# Substitutions in a nanobody designed against PspE

The target was the thiosulfate sulfurtransferase PspE from the Chryseobacterium group.

Target sequence: MRVKVNALILISVFALSSCKTQVLPENTVQTDIKQVVNSADVVLVDVRIPEQYAEATAKDAVNIPLAELSNNIDSLKGKKVVVFCNKGIQADQAVEILKKKGVDVYDGTTWKNVKAIQEEK

Starting nanobody, numbered sequentially: QVQLQESGGGLVQAGGSLRLSCAASERISSMNQIGWYRQAPGKEREFVATITILGILIYADSVKGRFTISRDNAKNTVYLQMNSLKPEDTAVYYCAAAITRDGEVYVYWGQGTQVTVSS

A model of the two together, with the target as the first chain:
Amino acid sequence: MRVKVNALILISVFALSSCKTQVLPENTVQTDIKQVVNSADVVLVDVRIPEQYAEATAKDAVNIPLAELSNNIDSLKGKKVVVFCNKGIQADQAVEILKKKGVDVYDGTTWKNVKAIQEEK
Amino acid sequence: QVQLQESGGGLVQAGGSLRLSCAASERISSMNQIGWYRQAPGKEREFVATITILGILIYADSVKGRFTISRDNAKNTVYLQMNSLKPEDTAVYYCAAAITRDGEVYVYWGQGTQVTVSS
Repeated sequence: MRVKVNALILISVFALSSCKTQVLPENTVQTDIKQVVNSADVVLVDVRIPEQYAEATAKDAVNIPLAELSNNIDSLKGKKVVVFCNKGIQADQAVEILKKKGVDVYDGTTWKNVKAIQEEK
Repeated sequence: QVQLQESGGGLVQAGGSLRLSCAASERISSMNQIGWYRQAPGKEREFVATITILGILIYADSVKGRFTISRDNAKNTVYLQMNSLKPEDTAVYYCAAAITRDGEVYVYWGQGTQVTVSS
């Protein structure tokens, strides 16, 4: 990777264009999820099993276990939905399920990540 | 702070029915969710059923098709209708409410009601 930079081809201007395209994502992604989590109309959904939810979860979260999401789509339509779990794997699966059904869903990764975003003030 | 009062437990023969009630001291319609857990002697407390603030009903696999959770917001009460009871359903049943306070979700528990299913 860094070796490519050292082998710069003086003829090419491609690197500048590529850099422009790559500058946006990290702060924009953080801001987008932060904005959504803190939105007035957000629904925060913990997709873990109920016993894990009862031990600890993010602020204002409800529990809809991953296996129950497909049967409960109508309650989530028309809202901004953030899904999260323990390590992000179930949240990725939840995002796929809900996007296919037209839900405005965002991946919060973990309940600890969502809670940390809520507490940034 | 919130008080949850269970009632309706008792002794019933296998195949019988019971209806549990949980009266709450705060509005159940504003709770993140409210429902039921149970604990049999020598076992960990386990999930039974819940109603979320979105009105979604969630059941443990072991009770699906036999138990029905419902609520009456005007009476501020949640119910668990238990049909086709089995000896394995014998436990203390606890009402549990998840409530957001000062940005934290806390789970509050009732004192429990004993359900005993004889064979």

All structures and binding effects described here were predicted by computation rather than measured.

## G103D

G103D in CDR3 was expected to enhance affinity, and the variant became the incumbent. Glycine had only grazed target K59. Aspartate packed against that lysine and formed a salt bridge with it, while its backbone hydrogen-bonded to target K115. Pairing opposite charges probably supplied the gain.

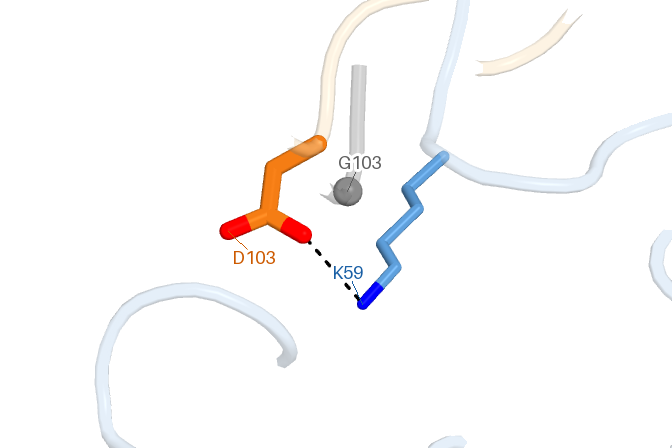
G103D beside target K59, with the old residue gray, the new one orange and the target blue. Only one of the repeated predictions is pictured each time, with dashes for its possible hydrogen bonds; some don't hold up in repeat predictions, and the text doesn't count them.

## D103W

Computed binding went down with D103W. Tryptophan lay against target K59 and Q118 and kept the backbone bond to K115, but could not form the salt bridge. Charge seemed more useful here than bulk, and D103 stayed.

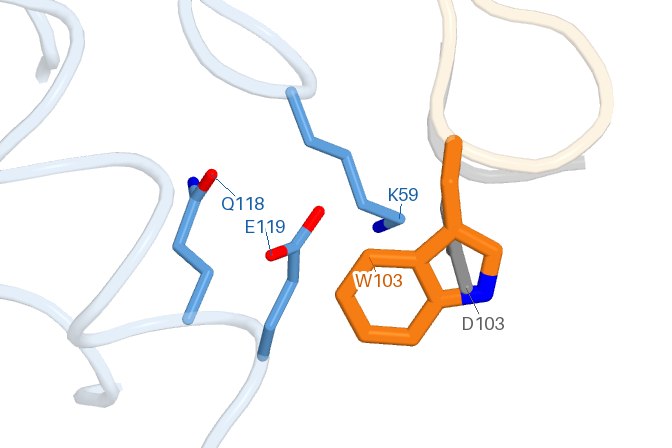
D103W with target K59, Q118 and E119.

## L54Q, I58L and A98W

The variant combining L54Q, I58L and A98W was far inferior by the score and was discarded. In CDR2, Q54 put a polar group against the hydrophobic target V43, and position 58 kept target I64 and N72 but lost E68. In CDR3, W98 reached target A54 as well as Y53. No single cause could be isolated.

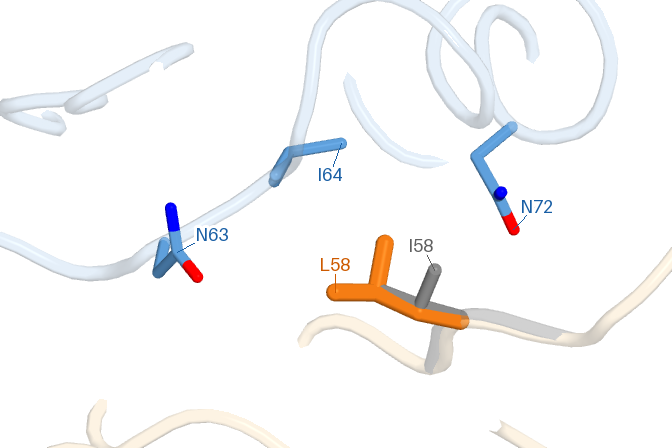
I58L near target N63, I64 and N72, with the old binder overlaid on the new pose.

## L57T, T100Y and V107W

Together, L57T, T100Y and V107W were expected to reduce affinity greatly, and none was kept. Binder T100 had hydrogen-bonded to target D60; tyrosine instead met A58, K59 and K115. T57 gained a backbone bond to target S75, and W107 added target Y53. These gains apparently could not offset the losses, which included the D103 salt bridge and packing by binder Y37 and A98.

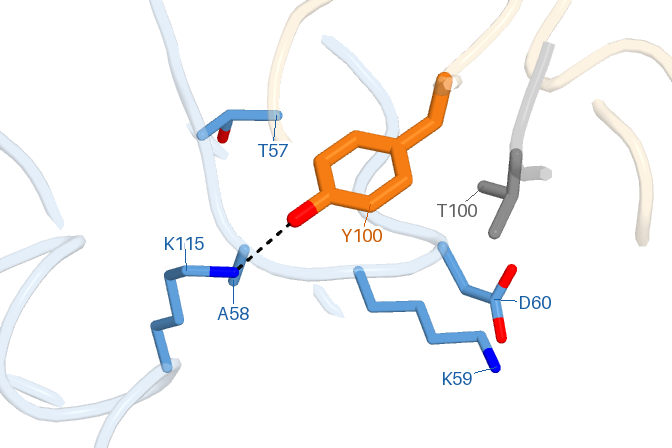
T100Y among target A58, K59, D60 and K115.

## N32V, T52H and E104M

With N32V, T52H and E104M, computed binding fell below the incumbent's. Position 32 in CDR1 traded a hydrogen bond to the target A61 backbone for packing against D60. H52, like threonine, rested on target V62. M104 touched target A56 and K115 but lacked the salt bridge to K115. Either lost polar interaction might have contributed.

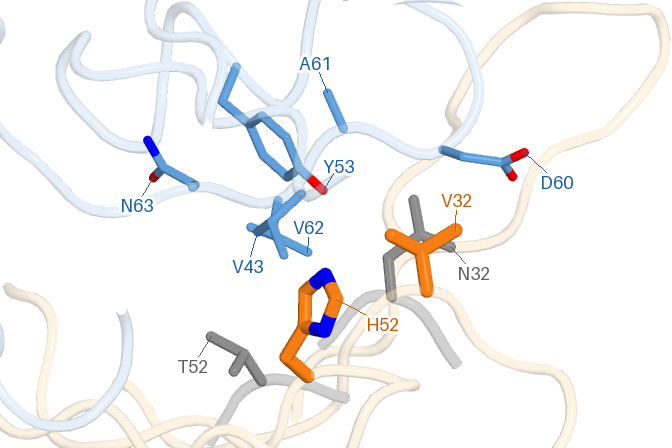
N32V and T52H near target D60, A61 and V62.

## N32S, L57D and Y59F

N32S, L57D and Y59F gave a variant far inferior to the incumbent by the score. The shorter S32 lost the bond to the target A61 backbone, and D57, like leucine before it, made little contact. New hydrogen bonds, from the F59 backbone to target N72 and from binder D61 to target N71, apparently did not compensate.

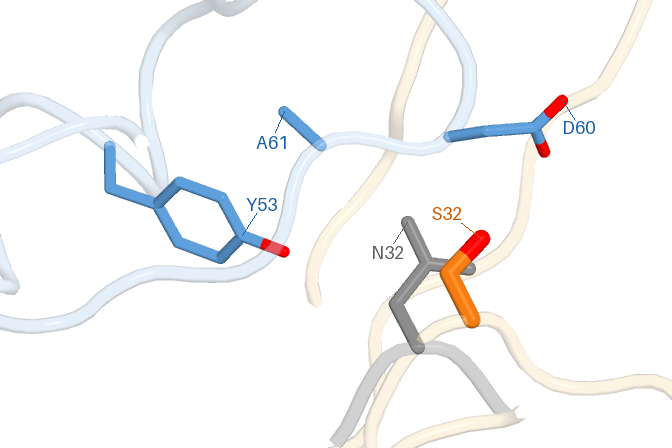
N32S beside target Y53, D60 and A61.

## L54F

L54F left computed binding essentially unchanged and was not adopted. The ring kept leucine's contact with target V43 and extended to V62. This hydrophobic patch seemed to accept either side chain without rewarding extra size.

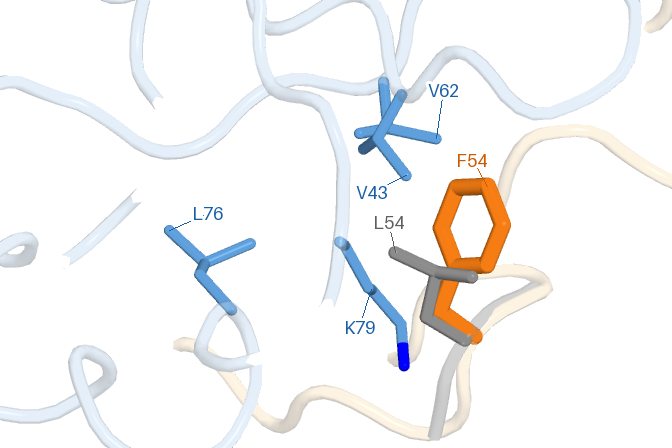
L54F with target V43, V62, L76 and K79.

## Q33T

A large reduction in affinity was expected from Q33T in CDR1, so glutamine stayed. It had packed against target Y53 and hydrogen-bonded to the N63 backbone. Threonine, probably too short for either role, met target V62 instead. Binder N32 and L54 also lost their contacts.

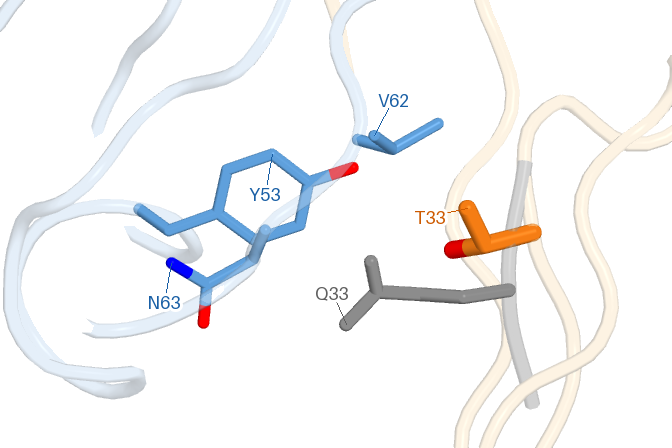
Q33T near target Y53, V62 and N63.

## L54G, T100D and V107F

Computed binding went down sharply with L54G, T100D and V107F, and the incumbent stood. G54 had no side chain to cover target V43. D100 still bonded to the target D60 backbone, but brought two negative charges together, probably at a cost. F107 added target Y53, while binder E104 lost its salt bridge.

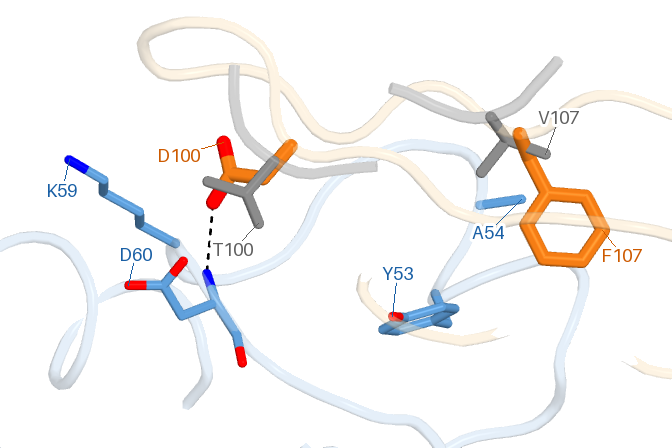
T100D and V107F with target Y53, A54, K59 and D60.

## I53V, I56M and V107I

The combination of I53V, I56M and V107I was inferior by the score and was dropped. In CDR2, V53 lost a marginal contact with target V62, and M56 kept target S75 but exchanged I64 and N72 for V43, L76 and K79. I107 still met target A54. These contacts did not clearly explain the decline.

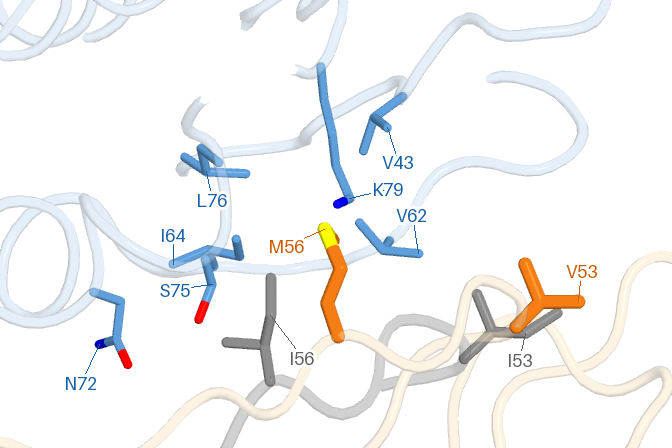
I56M and I53V among target V43, V62, I64, N72, S75, L76 and K79.

## Q33I

Q33I was expected to reduce affinity greatly and was rejected. Isoleucine preserved the packing against target Y53 but had no side-chain amide to bond to the N63 backbone. Both replacements of binder Q33 lost that bond and fared poorly, suggesting that it anchored CDR1.

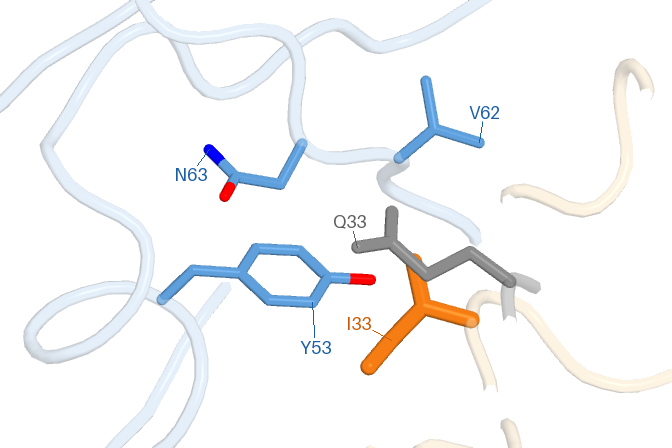
Q33I beside target Y53, V62 and N63.

## N32F, Y59W and D103G

Computed binding declined with N32F, Y59W and D103G, leaving the incumbent in place. F32 replaced a hydrogen bond with packing across target D60, A61 and V62, and the W59 backbone bonded to target N72. G103 gave up the salt bridge to target K59 and bonded to the D60 backbone, which binder T100 released. Undoing the helpful G103D plausibly contributed.

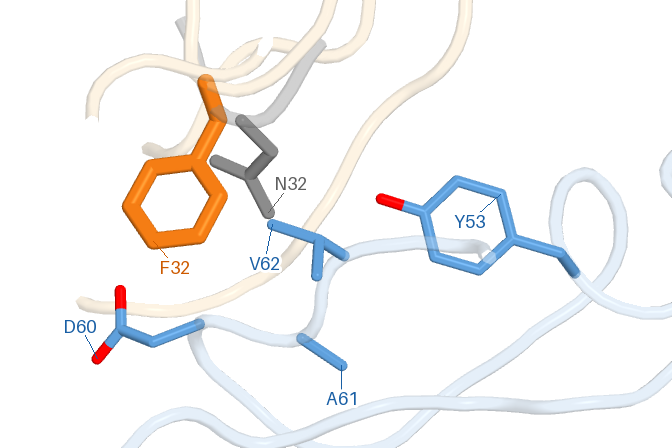
N32F with target Y53, D60, A61 and V62.

## T100I

By the score, T100I was far inferior, and threonine stayed. The variant could not be placed reliably on the target, so its contacts were unknown. Isoleucine shares threonine's branching but lacks its hydroxyl, which suggested that hydrogen bonding to target D60 mattered.

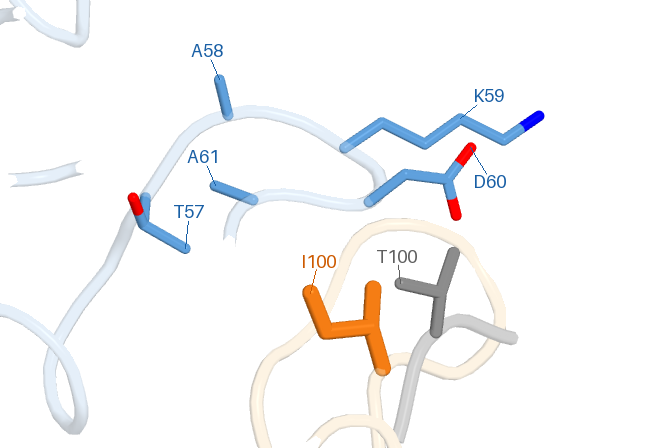
T100I shown with target K59, D60 and A61.

## N32F, T100N and V105W

Computed binding went up with N32F, T100N and V105W, making this variant the incumbent. Binder V105 had touched target T57 and K59; the broad tryptophan ring also covered Y53, A54 and A56. F32 packed against target D60, and N100 kept a hydrogen bond to that residue, though not to its backbone. The added packing may have outweighed contacts lost by binder L54, I58 and D103, but the individual effects were not separated.

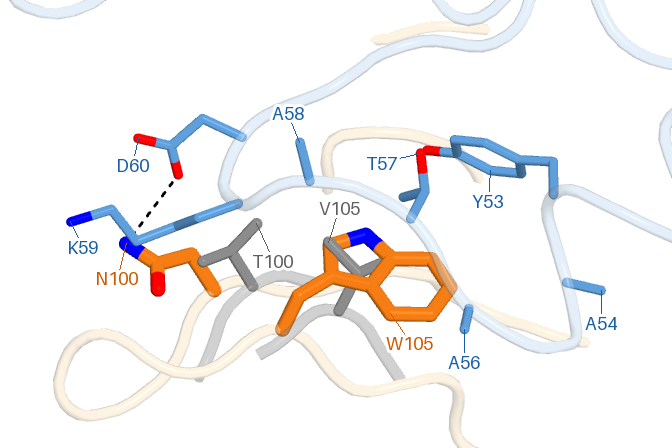
V105W and T100N with target Y53, A54, A56, T57, K59 and D60.

## F32N

The reversion F32N was expected to reduce affinity greatly, so F32 remained. Asparagine only brushed target Y53, D60 and A61, without recovering its original hydrogen bond. Binder N100 lost its bond to target D60, and A98 lost target Y53. In this background, the ring probably helped seat the neighbouring CDR3.

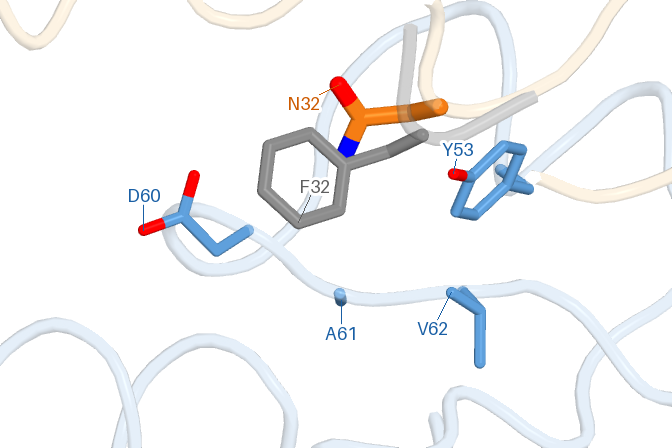
F32N near target Y53, D60, A61 and V62.

## N100T

Another reversion, N100T, was superior by the score and became the incumbent. Threonine kept a hydrogen bond to target D60, restored the one to its backbone and packed against K59. The earlier triple substitution had thus apparently succeeded despite T100N.

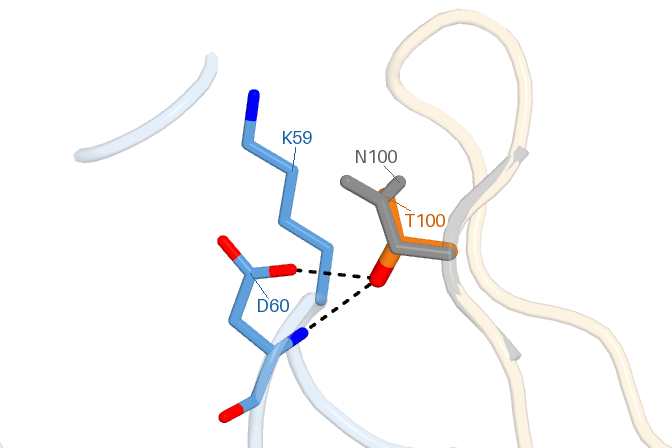
N100T beside target K59 and D60.

## W105Q

Computed binding held about level with W105Q, and tryptophan was retained. Glutamine gave up the ring's broad packing but hydrogen-bonded to target Y53 and the backbones of D60 and A61. Polar bonds seemed able to stand in for aromatic surface here.

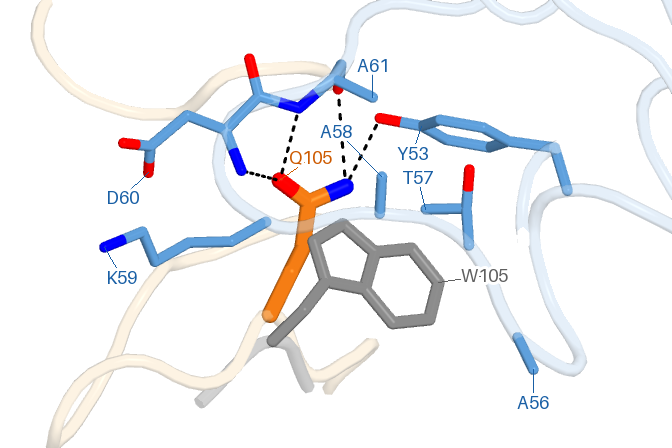
W105Q among target Y53, T57, K59, D60 and A61.

## The design with N32F, G103D and V105W

The best design carried N32F, G103D and V105W. It was far superior to the starting nanobody by the score, and its interface was predicted with confidence.

Final sequence: QVQLQESGGGLVQAGGSLRLSCAASERISSMFQIGWYRQAPGKEREFVATITILGILIYADSVKGRFTISRDNAKNTVYLQMNSLKPEDTAVYYCAAAITRDDEWYVYWGQGTQVTVSS

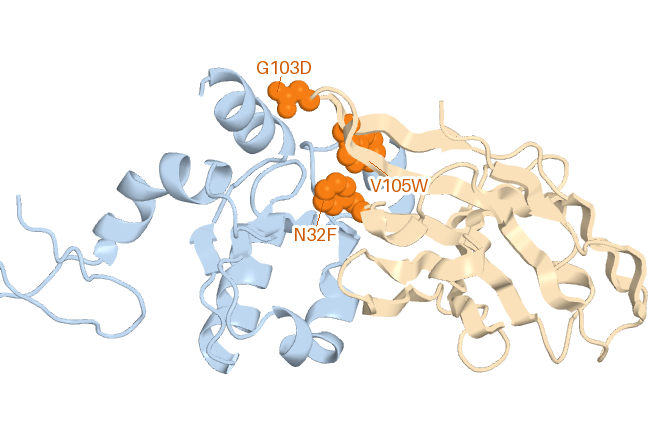
The final complex, with the target pale blue, the binder pale orange and the substituted side chains as orange spheres.

The predictions favored precise polar contacts along target K59 to N63: binder Q33 for the N63 backbone, a small hydroxyl-bearing T100 for D60, and an acidic D103 for K59. They also favored phenylalanine at binder position 32, at least alongside W105. Position 105 accepted either tryptophan's packing or glutamine's hydrogen bonds, and position 54 either leucine or phenylalanine. Binder Y37, F47, A98 and V107 met the target helix around Y53, while T52, I56 and I58 packed along target V62 to S75.

The predictions argued against shortening Q33, making position 33 or 100 nonpolar, and trading the charge at 103 for bulk. Acidic or bulky residues at 100 also looked unfavorable, although they were tried only in combination.